# A helical minibinder against a barstar family protein

A leucine sat on one of the target's helices, a turn away from a glutamate in either direction, offering a greasy spot on an otherwise acidic face. That face was our site, and the target was a barstar family protein from an uncultured Friedmanniella species.

The target sequence: MAGEEPGADGLTWLEPDQLGEALALWRAEHPEGTVLELRGERAADRSAFFDEAATAWSLPSWFGRNWDALYDALNDLSWLDRPACLLVVHRADRLLRDSPEQREVLLRVLADASRRWADNPGPGTFTTLLVTDGDTAGG

The starting binder, 71 residues long: MSEKERRERMREEYAAESYRALKAAEKTLGEDELRRLYESIIERLREMGALIVASMLERRFERVIRRRRAQ

The predicted pose of the binder on its target:
Amino acid sequence: MAGEEPGADGLTWLEPDQLGEALALWRAEHPEGTVLELRGERAADRSAFFDEAATAWSLPSWFGRNWDALYDALNDLSWLDRPACLLVVHRADRLLRDSPEQREVLLRVLADASRRWADNPGPGTFTTLLVTDGDTAGG
Amino acid sequence: MSEKERRERMREEYAAESYRALKAAEKTLGEDELRRLYESIIERLREMGALIVASMLERRFERVIRRRRAQ
Repeated sequence: MAGEEPGADGLTWLEPDQLGEALALWRAEHPEGTVLELRGERAADRSAFFDEAATAWSLPSWFGRNWDALYDALNDLSWLDRPACLLVVHRADRLLRDSPEQREVLLRVLADASRRWADNPGPGTFTTLLVTDGDTAGG
Repeated sequence: MSEKERRERMREEYAAESYRALKAAEKTLGEDELRRLYESIIERLREMGALIVASMLERRFERVIRRRRAQ
């Protein structure tokens, strides 16, 4: 079976030149939503990920810097004071590349949060776009 | 403006315009006509190379129909 169906697990992978139209569609659908960004090249290991996320997402100072705390925050979204949230991860192939097991945990956390919001009635949503490096050949 | 940048801007504009048209149609069209409109727009998006947006609209159509059935 071909595993080529993007977004089936709550995550959408796209190339850099597809981001503009995906953002345009999402912003038209959620004009008062919030876009969070993460630079995958700045988040090569667990500590770097939490440093980058705390800054880029303005996580509160009491945030526990662990995966359980992140899952709870993403299923609540209260610190953003907005009903719709889009996370854009740039150079997502580099995200947690030094920590493959942690990368799998993070991707599961993101996917599970998206599914939980999609299953709930109401205006809230959480969606993740994973933007590739743009240089898949590596050379 | 490069040709690549021009095509990217066209996809952005068409995606946003398409959403607005679909949102308006959802207020008035029945399921069959709405499906035809979604399919037409999705086909054009694929022709323009906006494959991810086409997929996003496919999933949106499914959600819209599911919500109508639940009413």

Nothing here was measured: the structures were computer models, and every effect on binding was predicted by evaluating them.

The leucine was target L25, flanked by E21 and E29. The binder laid its first and third helices against this face, with Y19, M56 and L57 around the leucine and arginines reaching for both glutamates. Every substitution was in the binder, and each mutant was built on, and compared with, the best design up to that point, which I'll call the working design.

## The first helix and the scaffold behind it

We began with E12L + A16F + Y19W. Binder E12 lay against target G20 and E21, A16 just grazed A24 and A28, and Y19 covered L25, A28 and E29. The trio was predicted to be severely damaging, and the mutant could not be placed on the target with confidence. Glycine and alanines let another helix come very close, so the larger rings may have lacked room, though no single substitution could be blamed.

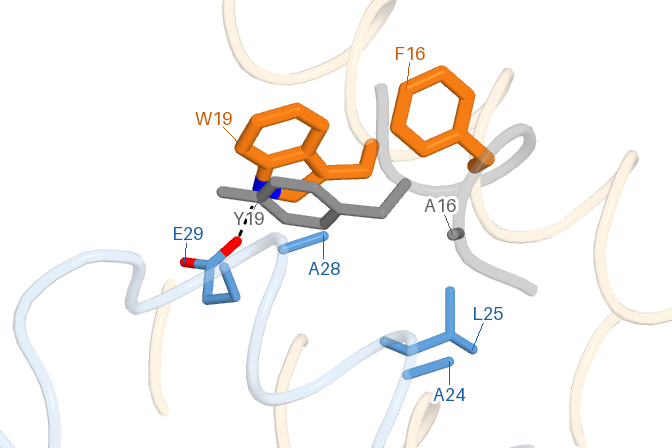
Y19W and A16F near target A24, L25, A28 and E29, with old side chains in gray, new ones in orange and target residues in blue. Here and below, any dashes link polar atoms that lie close in one sampled model; the discussion ignores those that don't recur across predictions.

Next came K23L, a turn farther along the first helix, where the lysine had no lasting contact with the target. This too was predicted to be highly damaging. The leucine made no lasting contact either, so the contacts offered no explanation. Perhaps a positive charge was useful near so acidic a surface.

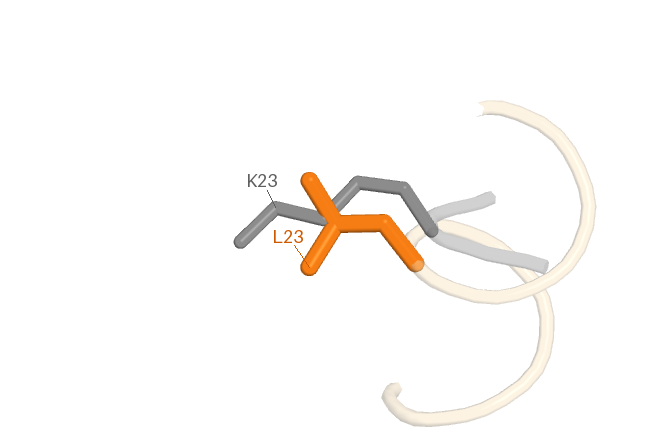
K23L, with no target residue close enough to be drawn.

Y38K replaced a tyrosine in the second helix that also stood clear of the target. It was predicted to be advantageous and entered the working design. The lysine never engaged the target, but binder I52 picked up target T12, while A50 let go of target E21 and V53 of A22. Any benefit was presumably indirect, through overall charge or the way the helices settled.

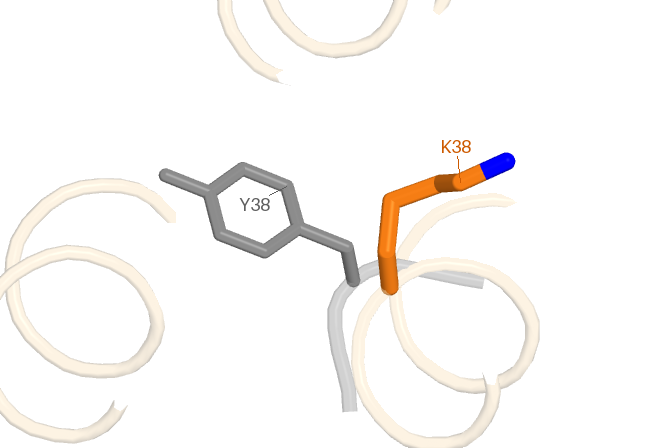
Y38K, with no target residue near enough to show.

## The third helix and the target's E29 end

R66K exchanged one positive side chain for another, at a third-helix position with no steady partner on the target. The swap was predicted to be tolerated, with no real gain, and was not kept. The lysine likewise stayed out of contact, as one might expect of so conservative a change.

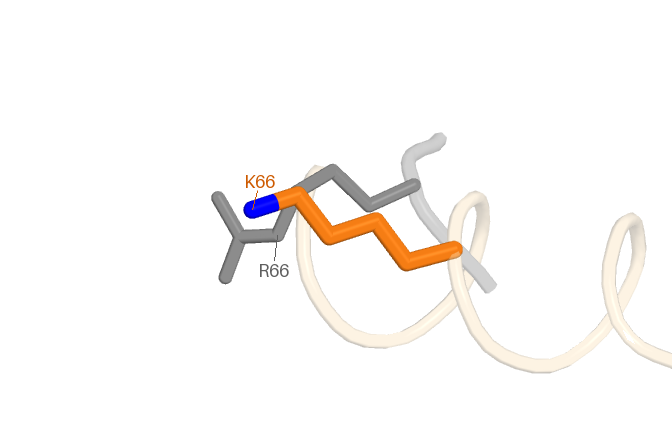
R66K, with no target residue within drawing distance.

Then came S55Q + R59Q + R60Q. Binder S55 had no regular contact, R59 hydrogen-bonded to target T12, and R60 formed a salt bridge with E29. Together they were predicted to be damaging. Q55 brushed target P6 and G7, Q59 bonded to the G7 backbone, and Q60 lay against E29 with a neutral hydrogen bond, while binder I52 left T12. Removing positive charge opposite an acidic target was a plausible cause.

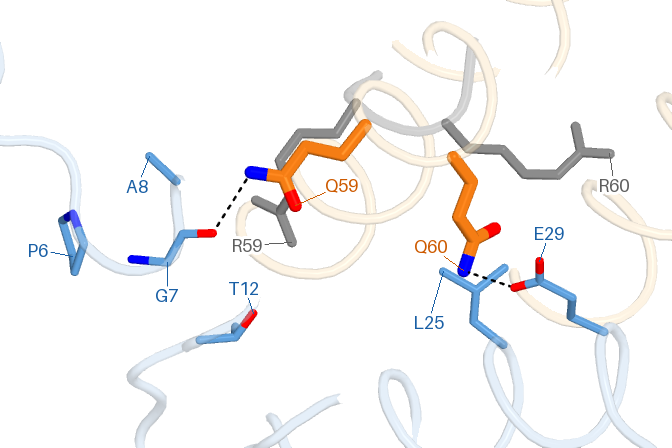
R59Q and R60Q with target P6, G7, A8, T12, L25 and E29.

What about R60Q alone, replacing just the arginine paired with target E29? The prediction was again damaging. The glutamine hydrogen-bonded to E29 and touched L25, and binder A16 gained target A24, but I52 again lost T12. In this setting, a neutral hydrogen bond apparently did not make up for the charge pair.

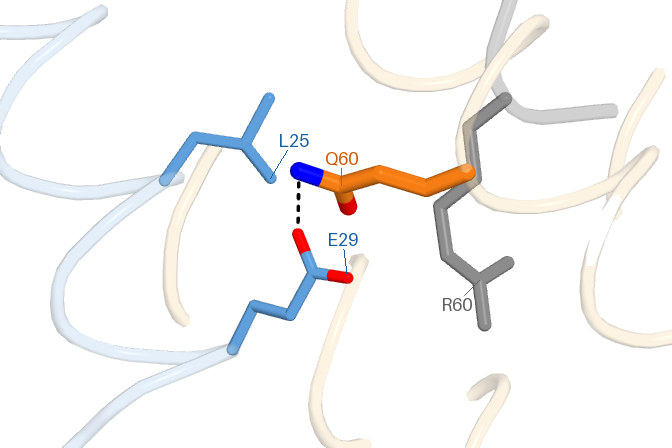
R60Q beside target L25 and E29.

Across on the first helix, R20S shortened an arginine that only skimmed target A28. It was predicted to be damaging. The serine had no steady contact, but losing so faint a touch hardly explained the result. Lost positive charge may have mattered, or serine's weaker tendency to form a helix.

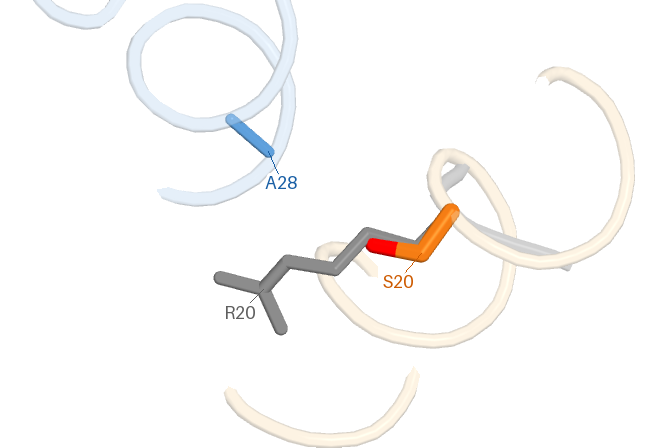
R20S near target A28.

S55Q was then tried by itself, at the third-helix serine that had no regular target contact. On its own it was predicted to be advantageous, and it joined Y38K in the working design. The glutamine reached target T12 only lightly, so its greater helix preference may have counted as much as the contact. Notice that this substitution had earlier been hidden inside an unfavorable group.

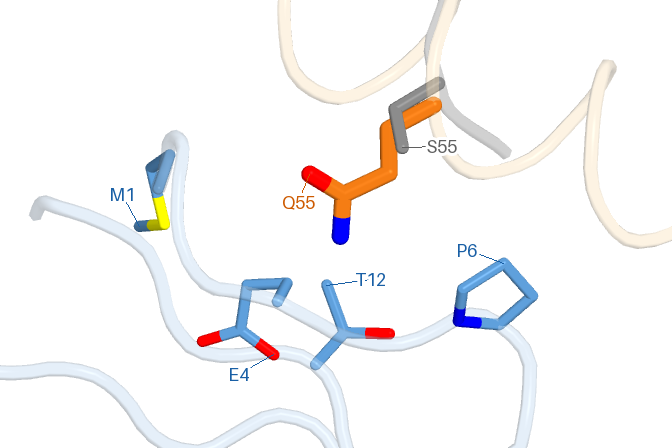
S55Q with target M1, E4, P6 and T12.

Y19A removed the first-helix ring that lay across target L25, A28 and E29. For all that lost bulk, it was predicted to be tolerated, though it offered no advantage and was set aside. The alanine still met L25 and A28, binder A15 and V53 closed on L25, and K23 hydrogen-bonded to the E29 backbone. The neighbors seemed to make up for the ring.

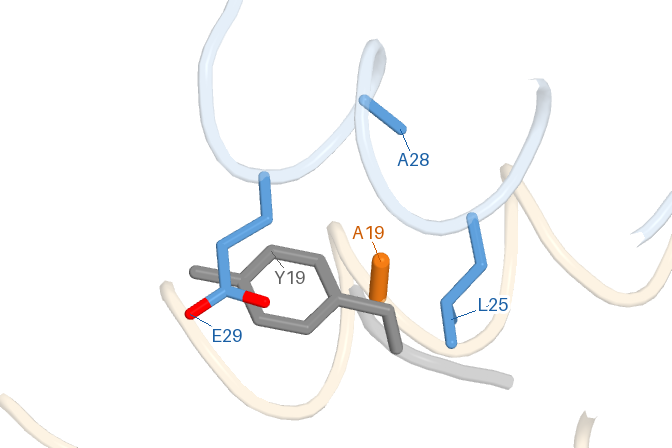
Y19A facing target L25, A28 and E29.

R60Q returned, now alongside Q55, at an arginine that still formed its salt bridge to target E29. Once more it was predicted to be damaging. The glutamine merely rested against E29, and although binder R11 gained a hydrogen bond to the target's D17 backbone, I52 lost T12. The charge pair still appeared useful in these surroundings.

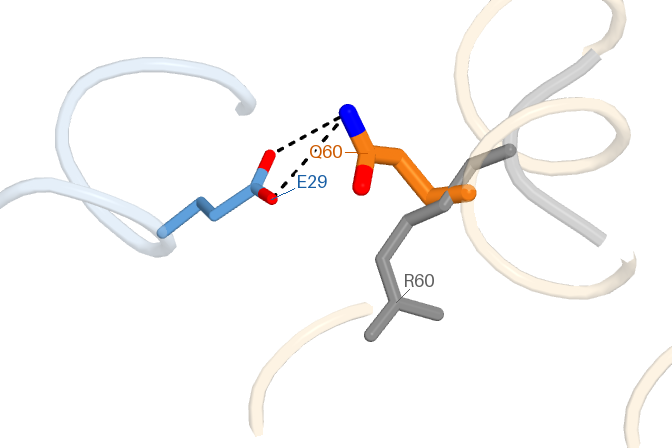
R60Q next to target E29.

E12D + Y19F + R67S involved both contacting helices. Binder E12 lay along target G20, E21 and A24, Y19 covered L25, A28 and E29, and R67 hydrogen-bonded to the A118 backbone. This set was predicted to be strongly damaging, and no reliable binding arrangement emerged. Aspartate might have drawn a negative charge closer to the helix surface facing E21, and serine lacked arginine's reach, but the effects could not be separated.

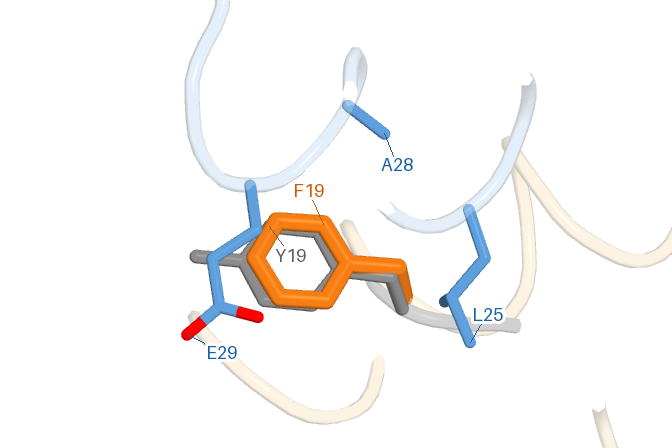
Y19F, laid onto the earlier design's pose, with target L25, A28 and E29.

Y19A + R60Q + R66K brought familiar substitutions together. Binder Y19 covered target L25, A28 and E29, R60 paired with E29, and R66 had no steady contact. The combination was predicted to be advantageous, and all three went into the working design. A19 met target A28 and E29, Q60 lay against E29, and K66 grazed D119. Binder A15 and V53 gained L25 and A16 gained A24, while I52 lost T12.

None of these had helped singly, and R60Q had been unfavorable. One reading is that without the tyrosine the helices sat more snugly, in an arrangement that no longer needed that salt bridge. The credit, however, belonged to the set.

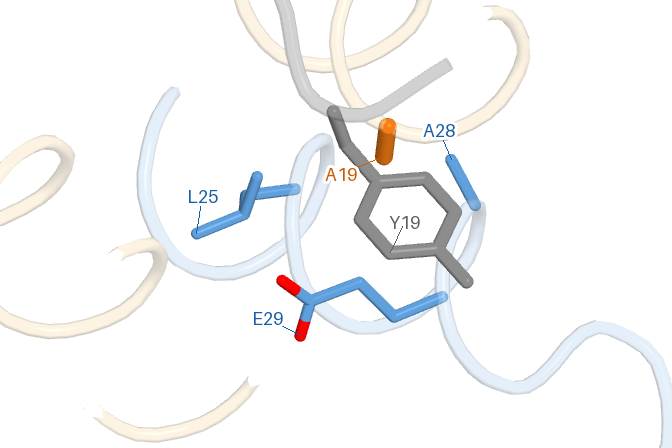
Y19A against target L25, A28 and E29.

## The target's D17 and E21 edge

E8R reversed a first-helix charge that sat close to the like charge of target D17. The reversal was predicted to be tolerated but no better, so E8 stayed. The arginine only brushed D17, binder R63 gained a hydrogen bond to the target's G124 backbone, and E12 lost A24. The original repulsion had probably been weak, perhaps screened by water.

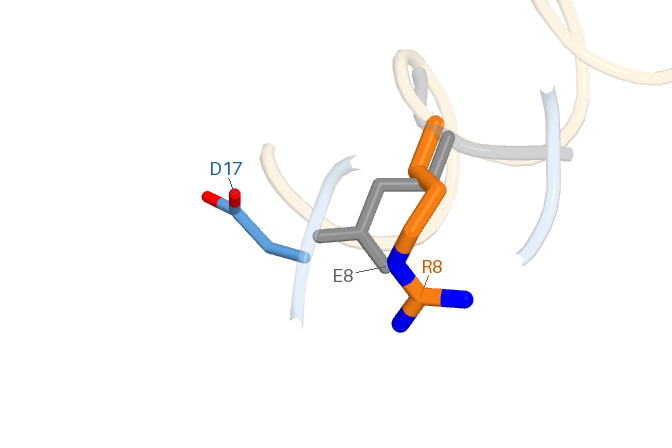
E8R near target D17.

K4M replaced a lysine near the binder's N-terminus that made glancing contact with target D17. The prediction was essentially neutral, and the substitution was not adopted. Methionine had no steady contact, while far away binder R67 came to rest on target P123. This particular positive charge seemed dispensable.

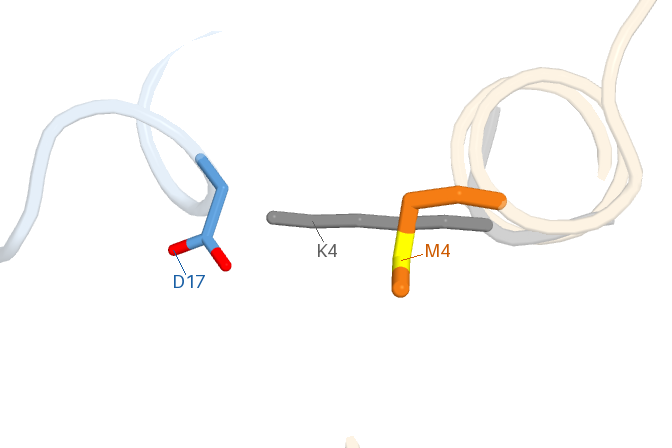
K4M near target D17.

R11K altered a first-helix arginine that lay against target E21 and formed a salt bridge with it. It was predicted to be tolerated, without displacing the working design. Lysine kept the contact but not the bridge, while binder I52 regained target T12 and A16 lost A24. The bridge itself did not appear essential.

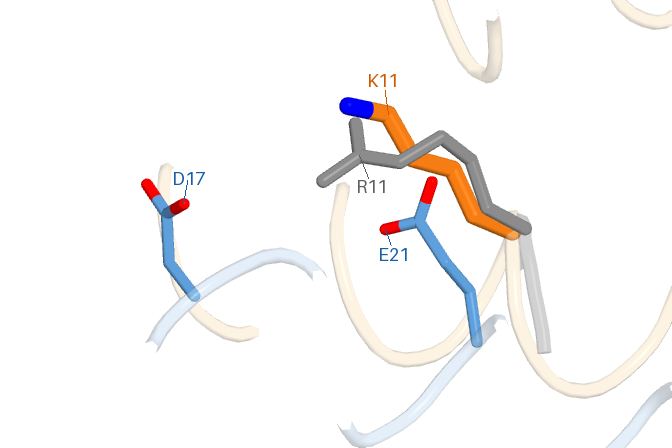
R11K with target D17 and E21.

R11H put a small ring in place of the same arginine, the partner of target E21. Here too the change was predicted to be tolerated, and the arginine was retained. Histidine touched E21 and hydrogen-bonded to it, binder K23 gained target E29, and I52 regained T12. A compact polar group could apparently do a similar job.

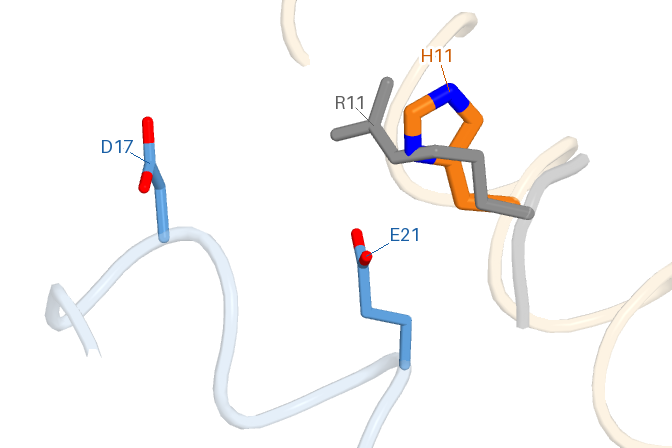
R11H beside target D17 and E21.

R11Y put a larger ring at that position, again in place of the salt bridge to target E21. This one was predicted to be severely damaging, leaving no trustworthy model of the complex. Since lysine and histidine had managed without the bridge, the likelier trouble was tyrosine's long, rigid, largely nonpolar ring on this charged edge.

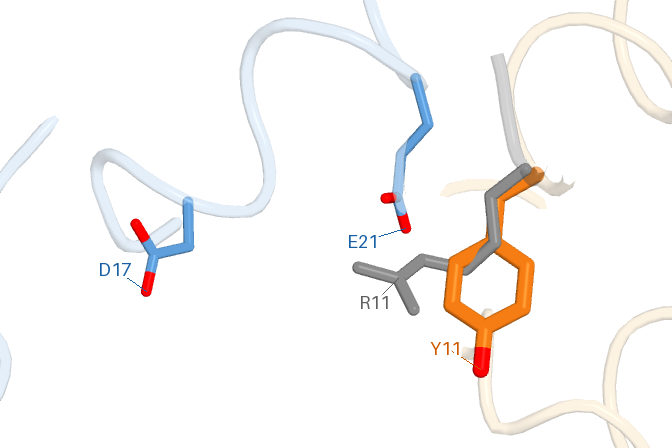
R11Y near target D17 and E21.

## The hydrophobic center

K4Y + M56F + L57H reached into the middle of the interface. Binder K4 grazed target D17, M56 nestled among A22, L25 and L129, and L57 leaned on L25. The predicted effect was very damaging, with no dependable placement on the target. Phenylalanine may have been too rigid for methionine's niche, or histidine too polar beside L25, though a contribution from K4Y could not be excluded.

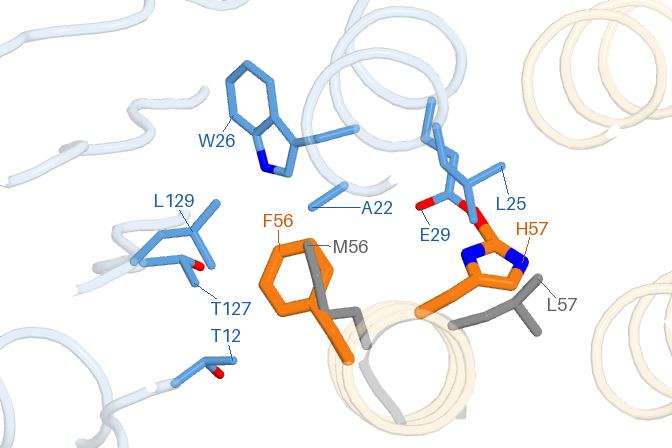
M56F and L57H with target T12, A22, L25, W26, E29, T127 and L129.

V53A trimmed a third-helix valine that touched target E21 and L25. It was predicted to be tolerated, with no improvement, so the valine stayed. A53 still touched E21, the backbones of binder L51, I52 and A53 hydrogen-bonded to that glutamate, and I52 regained target T12. Meanwhile, position 53 and M56 lost L25, and binder R11 and E12 no longer pressed against E21. The mutant seemed to trade side-chain packing for backbone bonds at about even value.

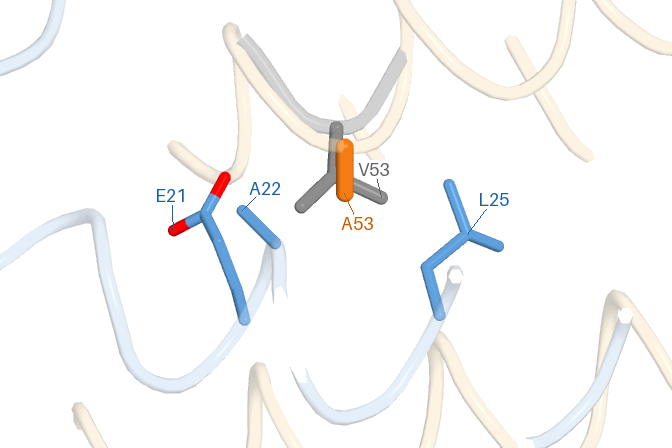
V53A with target E21, A22 and L25.

## The interface as a whole

The best design overall carried Y19A + Y38K + S55Q + R60Q + R66K. It was predicted to bind far better than the starting design, and its interface was modelled with confidence.

Its sequence: MSEKERRERMREEYAAESARALKAAEKTLGEDELRRLKESIIERLREMGALIVAQMLERQFERVIKRRRAQ

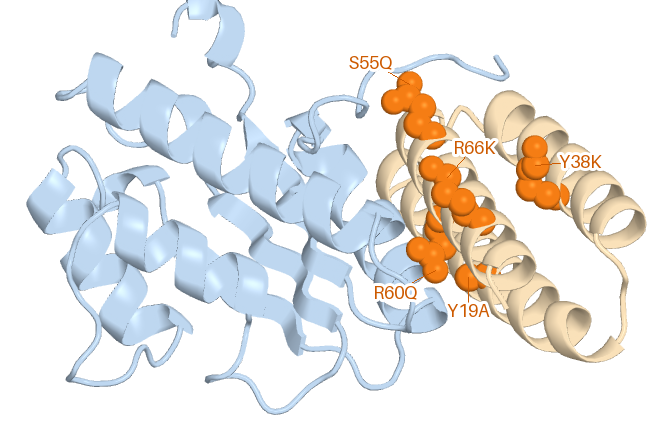
The whole final complex, with the target in pale blue, the binder in pale orange and side chains that differ from the start as orange spheres.

So what did this target want? The predictions favored a close-fitting aliphatic center, with binder A15, V53, M56 and L57 around target L25, M56 also reaching A22 and L129, and I52 against L14 and Q18. Alanine could stand in at position 53. Small side chains at binder 16 and 19 suited the flat stretch at target A24 and A28, with E12 lying along G20, E21 and A24.

Around that center, the models favored polar and often positive side chains. Opposite target E21, binder position 11 accepted arginine, lysine or histidine. Near E29, position 60 preferred arginine unless glutamine arrived together with A19 and K66, and binder K23 bonded to the target backbone. Binder R63 and R67 extended the interface to target A118 and G122, while K38 and Q55 were favored despite little or no direct contact.

The predictions argued against tyrosine at binder position 11 and against replacing R20 with serine or K23 with leucine. They also discouraged added aromatic bulk on the contacting helices, although that evidence came mostly from combined substitutions.